# Nanobody mutations against a protein adenylyltransferase

Target, a protein adenylyltransferase: MKREQALKLLREHKQEFEEQYGITRLGIFGSVARDEAVDSSDVDVVVEMPPDMFARVSLKEELETIFRSKVDLVRYWRRMNHYLKRRIDREAYYV

Starting nanobody, numbered sequentially along the chain: QVQLQESGGGLVQAGGSLRLSCAASGRTSGVKIMAWFRQTPGKEREFVAAISLDGGATLYADSVKGRLTISRGNAKNTVSLQMNVLKPDDTAVYYCAAFEDRNGRLVYYWGQGTQVTVSS

Structure prediction before any mutation:
Amino acid sequence: MKREQALKLLREHKQEFEEQYGITRLGIFGSVARDEAVDSSDVDVVVEMPPDMFARVSLKEELETIFRSKVDLVRYWRRMNHYLKRRIDREAYYV
Amino acid sequence: QVQLQESGGGLVQAGGSLRLSCAASGRTSGVKIMAWFRQTPGKEREFVAAISLDGGATLYADSVKGRLTISRGNAKNTVSLQMNVLKPDDTAVYYCAAFEDRNGRLVYYWGQGTQVTVSS
């Protein structure tokens, strides 16, 4: 999956996700964001949203349907894993 | 590592009932949600139900509301799926899942699955 296609799919669903899940930011990072993904690559998705684990599970399942791929869903927050935070800060593309 | 063991699957007539169970073992202190998914051959896994281990809040797929009930078991980190008024369309492998938050990263674990077969 190419970066632009993933971003287009996220933009198409962003308003729905904001209303349903309370997200305030939605983006991609990792190999898809770098345009280095192969067909078997997971899609790394980053969100800012309330720390509701039910909502995160439900969102992950919807994203996997939309992308037809495995999704690694990460909630961005102040005290998240430092290495992961730096990677997201460097690589992420938000819609 | 978290290990999940499902039990209670089997063959049942349409209209019948089954109760599935799943127990989590290993490093379970971070597990906050347990869930059931199901998969028929040739299809993606389908979400069925989830329950919060802390407060017991539940979430159901629309396709199973009113017939399937997830609950916490008597033992810690155990969940059950009560399946009533079973239909042939409910035939699938049922997978238990557990979810934890690793500092913003959603981490999940899967059981090996238990077969449920509903005959007419």

All structures and binding effects described here are computed, not measured.

## Round 1: F99I

F99I, in the binder's CDR3, is predicted to bind far better than the starting design and becomes the current lead. The phenylalanine packs against target V57, while isoleucine reaches both V57 and M53. A compact, branched side chain probably fits this hydrophobic helix surface better than a flat ring.

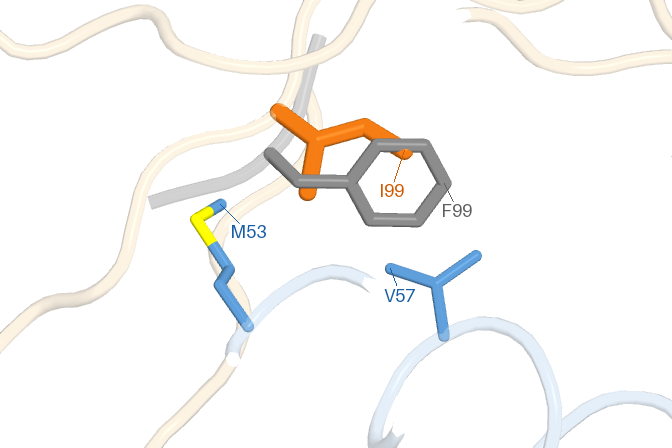
F99I beside target M53 and V57, with the old side chain gray, the new one orange and target residues blue. The close-ups each come from a single predicted structure, whose polar contacts are dashed; some don't hold up in repeat predictions, and the text doesn't count them.

## Round 2: E100Q

E100Q is predicted to be harmless but no help, so the current lead stays. Glutamate and glutamine both only graze target M53, suggesting that the charge at this CDR3 position matters little.

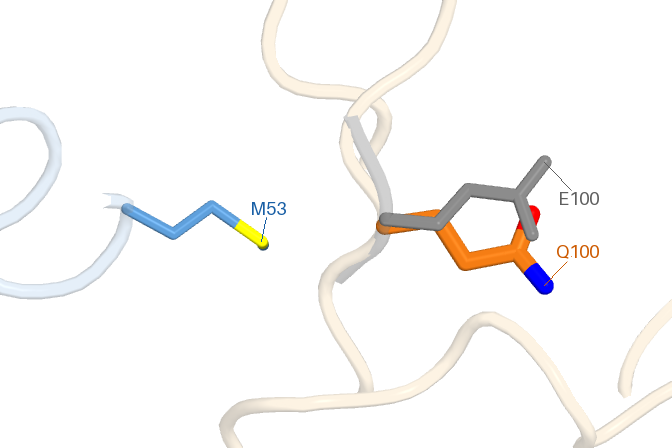
E100Q with target M53.

## Round 3: S52N + R105Q + L106Y

S52N + R105Q + L106Y is expected to be a much weaker binder. No reliable pose emerges, so only the old contacts offer clues. In CDR2, S52 rests on target F54. In CDR3, R105 forms a salt bridge with target D72 and lies against V74 and L84, while L106 covers target M53, R56 and V57. Glutamine cannot keep the salt bridge, but any of the three mutations could contribute.

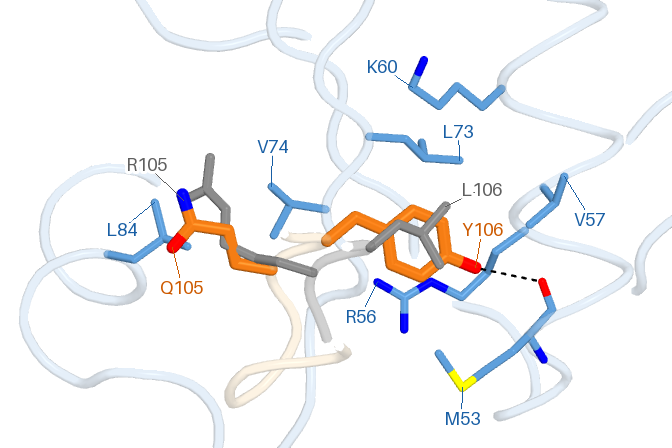
L106Y and R105Q among target M53, R56, V57, K60, L73, V74 and L84.

## Round 4: A57D + D101S + R105K

A57D + D101S + R105K is predicted to impair binding severely. The nanobody docks differently: binder D57, where alanine lay on target F54, takes over the salt bridge to target R56 from D101 in CDR3. Binder S101 sits against target V57 and E61, and K105 has no stable partner despite its positive charge. The new ion pair apparently cannot make up for the original arrangement.

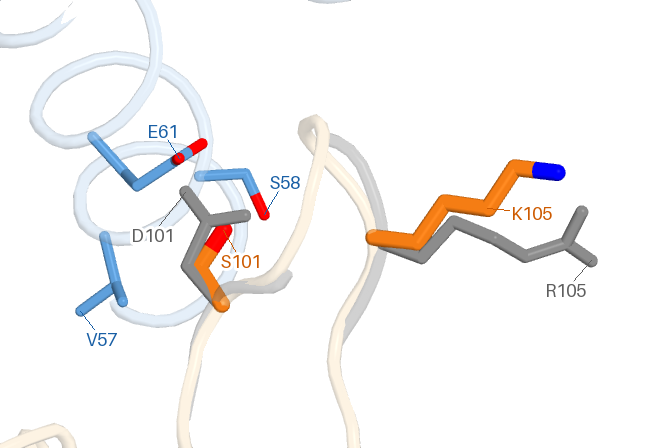
D101S and R105K near target V57, S58 and E61, with the old binder superposed on the new pose.

## Round 5: D101N + R105K + L106M

D101N + R105K + L106M is predicted to bind far worse, and its placement is uncertain. The mutations look conservative, yet asparagine lacks the charge that pairs with target R56, lysine has less reach toward target D72, and methionine loses leucine's branched shape. Their effects cannot be separated here.

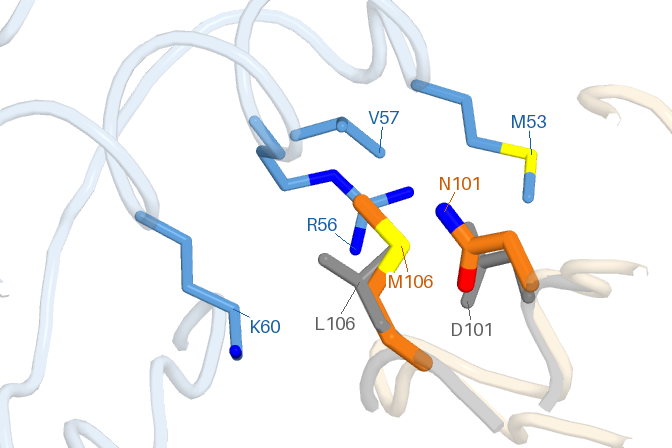
L106M and D101N on the earlier design's pose, with target M53, R56, V57 and K60.

## Round 6: A57S

A57S is expected to leave binding about the same and is not carried forward. Serine sits against target F54 as alanine does, so this CDR2 position seems to tolerate a small polar group without profiting from it.

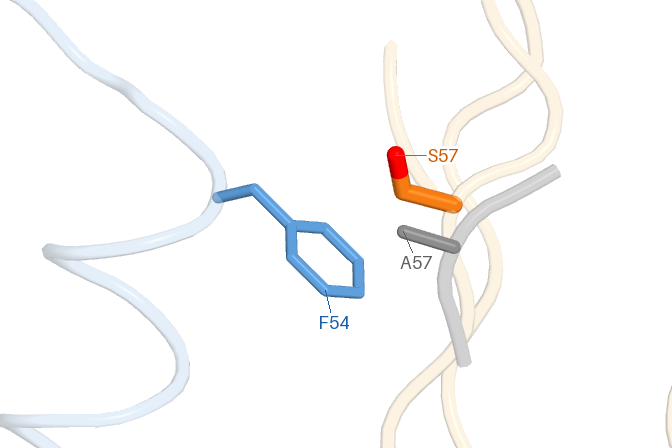
A57S with target F54.

## Round 7: D101Y

D101Y is predicted to be very harmful, and the complex cannot be modelled with confidence. The aspartate lies against target M53 and pairs with target R56. Tyrosine removes the charge and adds bulk, either of which could unseat the loop.

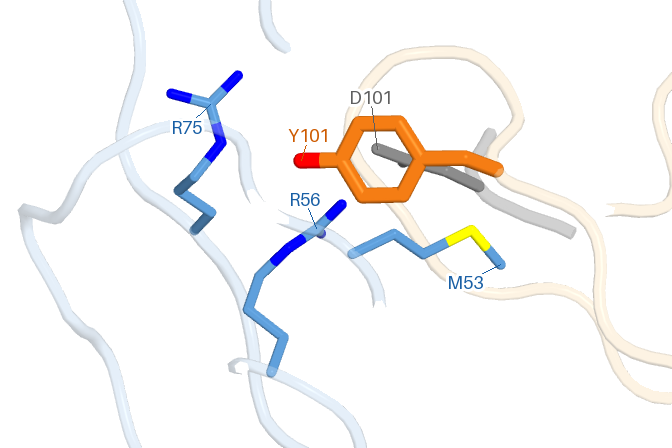
D101Y on the earlier design's pose, with target M53, R56 and R75.

## Round 8: G104D

G104D is predicted to be neutral, leaving the current lead in place. The CDR3 glycine uses its backbone to hydrogen-bond with target R56 and the backbone of R75. Aspartate instead bonds to target W77 and the backbone of N81, and packs against W77 and M80. The exchange appears to be roughly even.

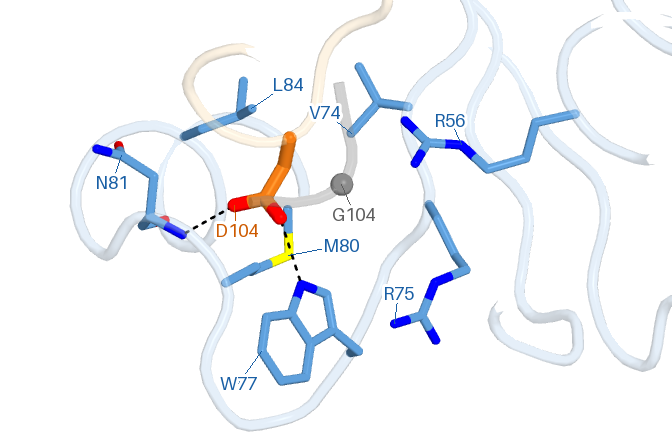
G104D among target R56, V74, R75, W77, M80, N81 and L84.

## Round 9: S52Y + T58A + Y108K

S52Y + T58A + Y108K is expected to be a far weaker binder. It has no dependable pose. In the current lead, binder S52 meets target F54, T58 only brushes it, and Y108 in CDR3 lies along target K60. Tyrosine might crowd F54, and lysine would bring like charges together at K60, but neither idea is tested alone.

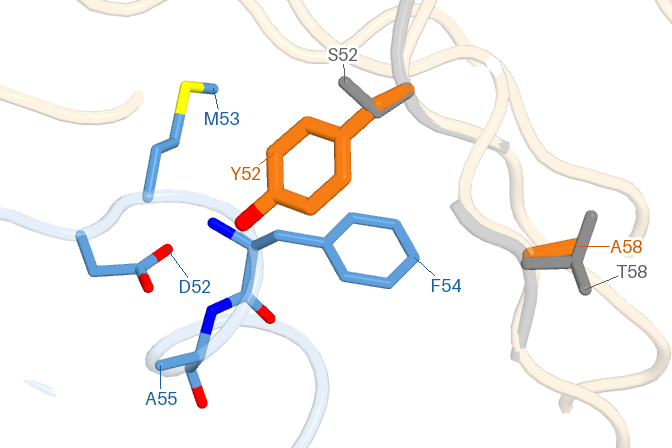
S52Y and T58A on the earlier design's pose, with target D52, M53, F54 and A55.

## Round 10: K32P + S52D + E100Q

K32P + S52D + E100Q is predicted to improve binding and becomes the current lead. The contacts do not explain the gain: binder P32 in CDR1 still touches target M53, binder D52 still touches target F54, and Q100 remains peripheral. Proline may stiffen CDR1. Since E100Q alone made no predicted difference, the other two mutations are likelier sources, though neither is isolated.

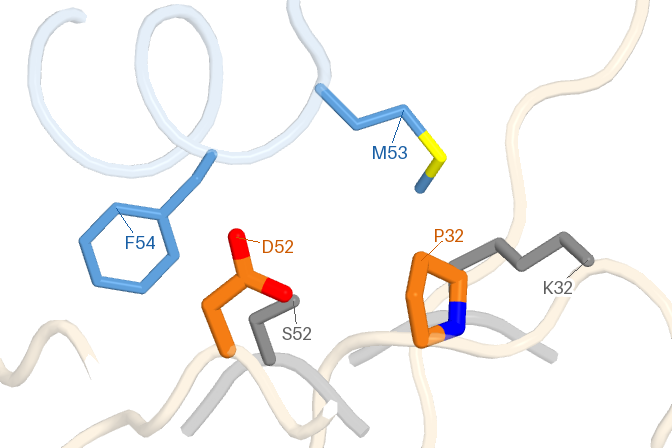
K32P and S52D with target M53 and F54.

## Round 11: A57T + N103Q + L106Q

A57T + N103Q + L106Q is predicted to bind much worse. Binder T57 stays on target F54, which binder A50 now also touches, and Q103 meets target M80 where asparagine grazed W77. Binder Q106 hydrogen-bonds to the backbone of target M53 and keeps R56, but gives up leucine's packing on M53 and V57. Binder G104 also loses its bond to target R56. A polar group on this hydrophobic patch is a plausible cause.

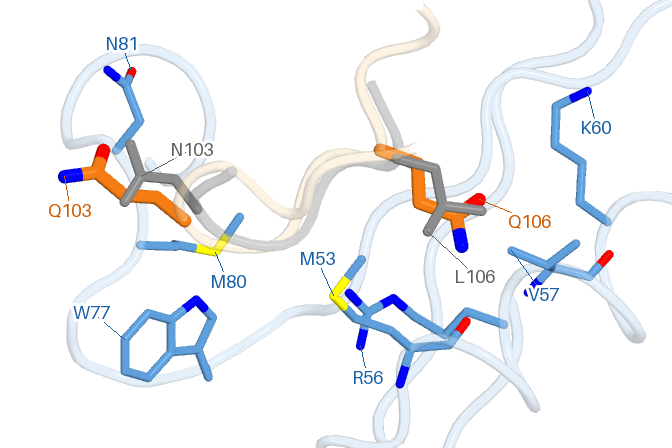
L106Q and N103Q with target M53, R56, V57, K60, W77, M80 and N81.

## Round 12: L106Y

L106Y alone is predicted to impair binding greatly, and no trustworthy pose is found. Leucine nestles among target M53, R56 and V57, where a large, rigid ring probably does not fit. This mutation could be enough to account for round 3.

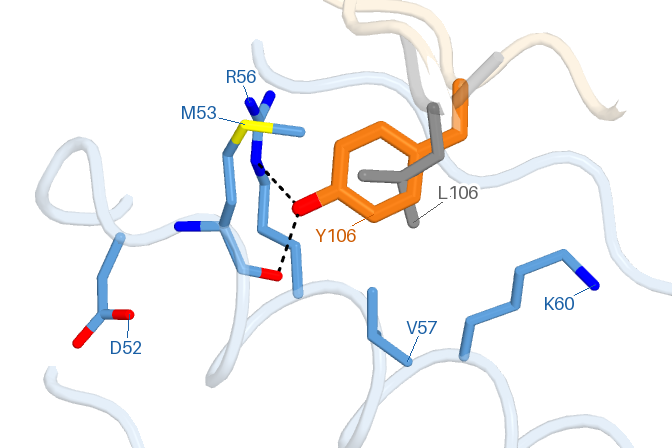
L106Y with target D52, M53, R56, V57 and K60.

## Round 13: A57V + I99S + N103P

A57V + I99S + N103P is expected to be a much weaker binder, with no well-defined docking. Serine removes the hydrophobic bulk that binder I99 places on target M53 and V57. Proline may also distort CDR3 near target W77, and the effect of valine beside target F54 is unknown.

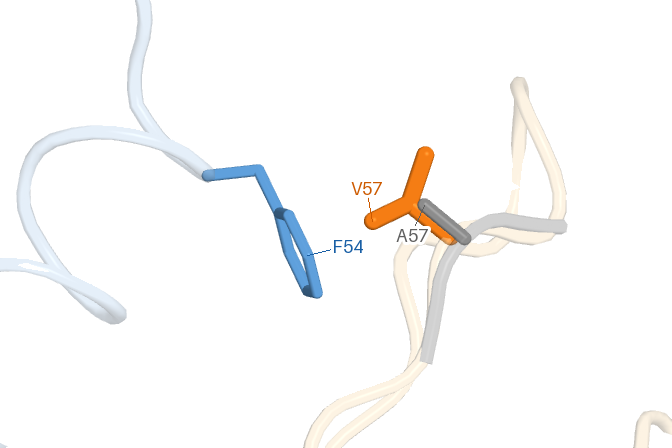
A57V on the earlier design's pose, with target F54.

## Round 14: I33F + T58I + R105G

I33F + T58I + R105G is predicted to be strongly harmful. In CDR1, F33 adds target V57 to isoleucine's contacts with M53 and F54, while binder I58 stays marginal. Binder G105 merely skims target R56 and L73, losing the salt bridge to D72 and the packing on V74. Binder P32 and D101 also leave target M53, and binder L59 leaves target S58. These losses seem to outweigh the ring's added reach.

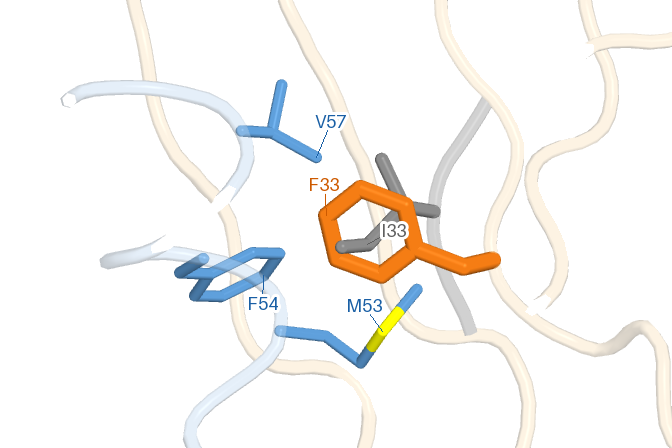
I33F with target M53, F54 and V57.

## Round 15: I51V + A57Y + D101Y

I51V + A57Y + D101Y is predicted to bind far worse, and its position on the target is unresolved. Binder I51 has little contact with target F54, while A57 rests against it. D101Y, which removes the salt bridge to target R56, may suffice to explain the result, so little can be learned about the CDR2 mutations.

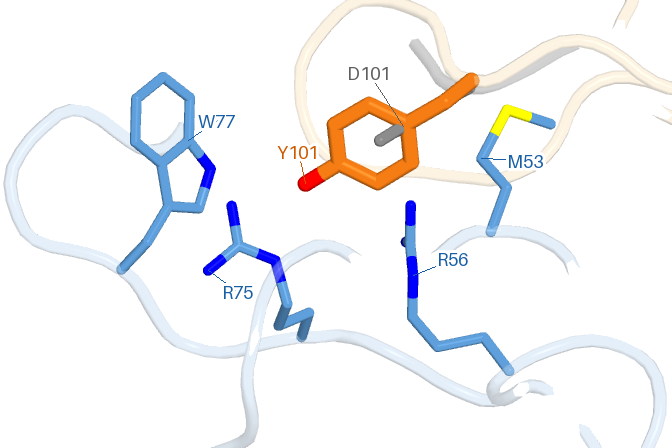
D101Y on the earlier design's pose, with target M53, R56, R75 and W77.

## Round 16: D101Y

D101Y, now made alone in the current lead, is again predicted to be very harmful. As in round 7, there is no reliable pose. The mutations adopted since then apparently do not lessen the need for a small acidic residue beside target M53 and R56.

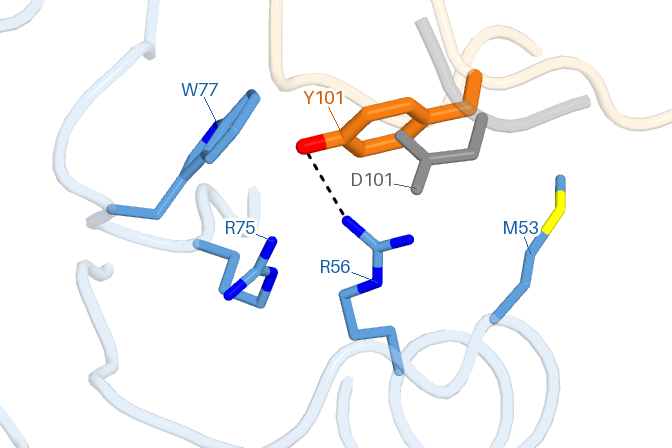
D101Y with target M53, R56, R75 and W77.

## Round 17: I33F + L59Y + G104A

I33F + L59Y + G104A is expected to be a weaker binder. Binder F33 again reaches target V57, and A104 keeps glycine's backbone bonds while adding target M80. In CDR2, Y59 keeps target F54 but loses S58, and A50 gains F54. Binder R105 comes close to the like-charged target R87. As in round 14, binder P32 and D101 lose target M53, hinting that the larger ring displaces its neighbors.

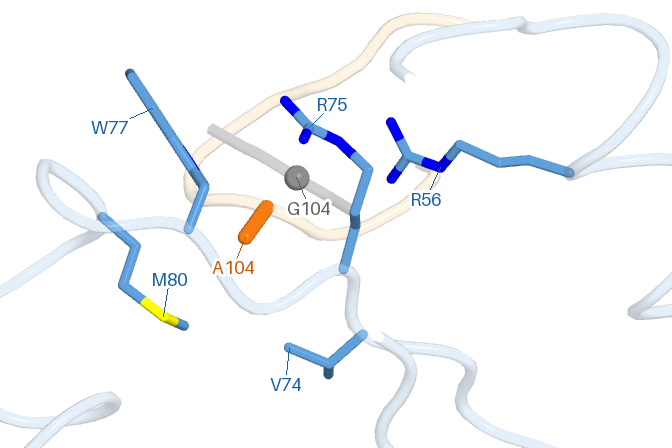
G104A with target R56, V74, R75, W77 and M80.

## Round 18: D54E + A57R + I99V

D54E + A57R + I99V is predicted to bind better and becomes the current lead. Binder R57 keeps alanine's contact with target F54 and adds a salt bridge to target D52. Binder V99 retains target M53 but loses V57, and binder position 54 has no lasting contact before or after. The new ion pair is an attractive explanation, although no variant isolates it.

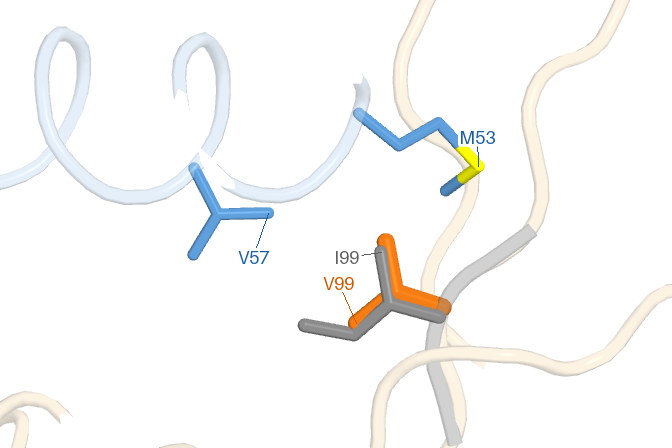
I99V with target M53 and V57.

## Round 19: Y108V

Y108V is predicted to bind much worse and is not kept. Tyrosine lies against target K60, whereas valine makes no persistent contact. It is probably too short to cover the lysine's hydrocarbon stem as the ring does.

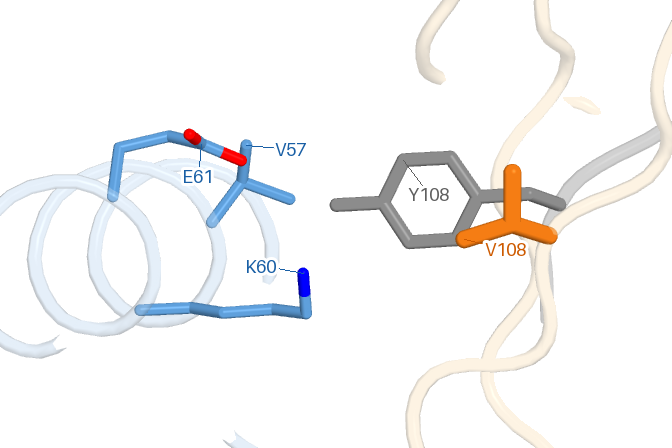
Y108V with target V57, K60 and E61.

## The final design

The best design overall comes from round 18 and carries K32P + S52D + D54E + A57R + F99V + E100Q. It is predicted to bind far better than the start, with a confidently modelled interface.

Final sequence: QVQLQESGGGLVQAGGSLRLSCAASGRTSGVPIMAWFRQTPGKEREFVAAIDLEGGRTLYADSVKGRLTISRGNAKNTVSLQMNVLKPDDTAVYYCAAVQDRNGRLVYYWGQGTQVTVSS

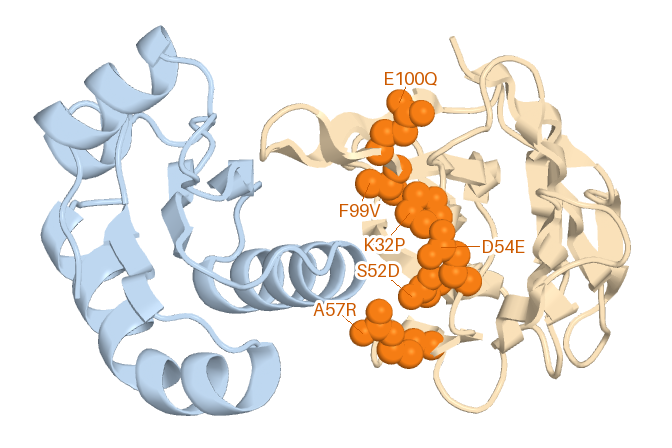
The whole final complex, with the target pale blue, the binder pale orange and side chains that differ from the start as orange spheres.

## What this target wants

The predictions favor close hydrophobic packing on the target helix bearing M53, F54 and V57. Binder P32, I33 and L59 line this surface, along with a compact branched residue at 99, isoleucine or valine, and leucine at 106. Tyrosine at 108 covers target K60.

Around this patch, the models favor complementary charges: binder D101 with target R56, R105 with target D72 and, on less direct evidence, R57 with target D52. The backbone of binder G104 ties CDR3 to target R56 and R75. Individually, the binder mutations E100Q, A57S and G104D appear tolerated.

The clearest things to avoid, each predicted to be harmful alone, are tyrosine at binder position 101 or 106 and valine at 108. Replacing binder R105, even with lysine, or enlarging I33 to phenylalanine also accompanies weaker predicted binding, though only in combination with other mutations.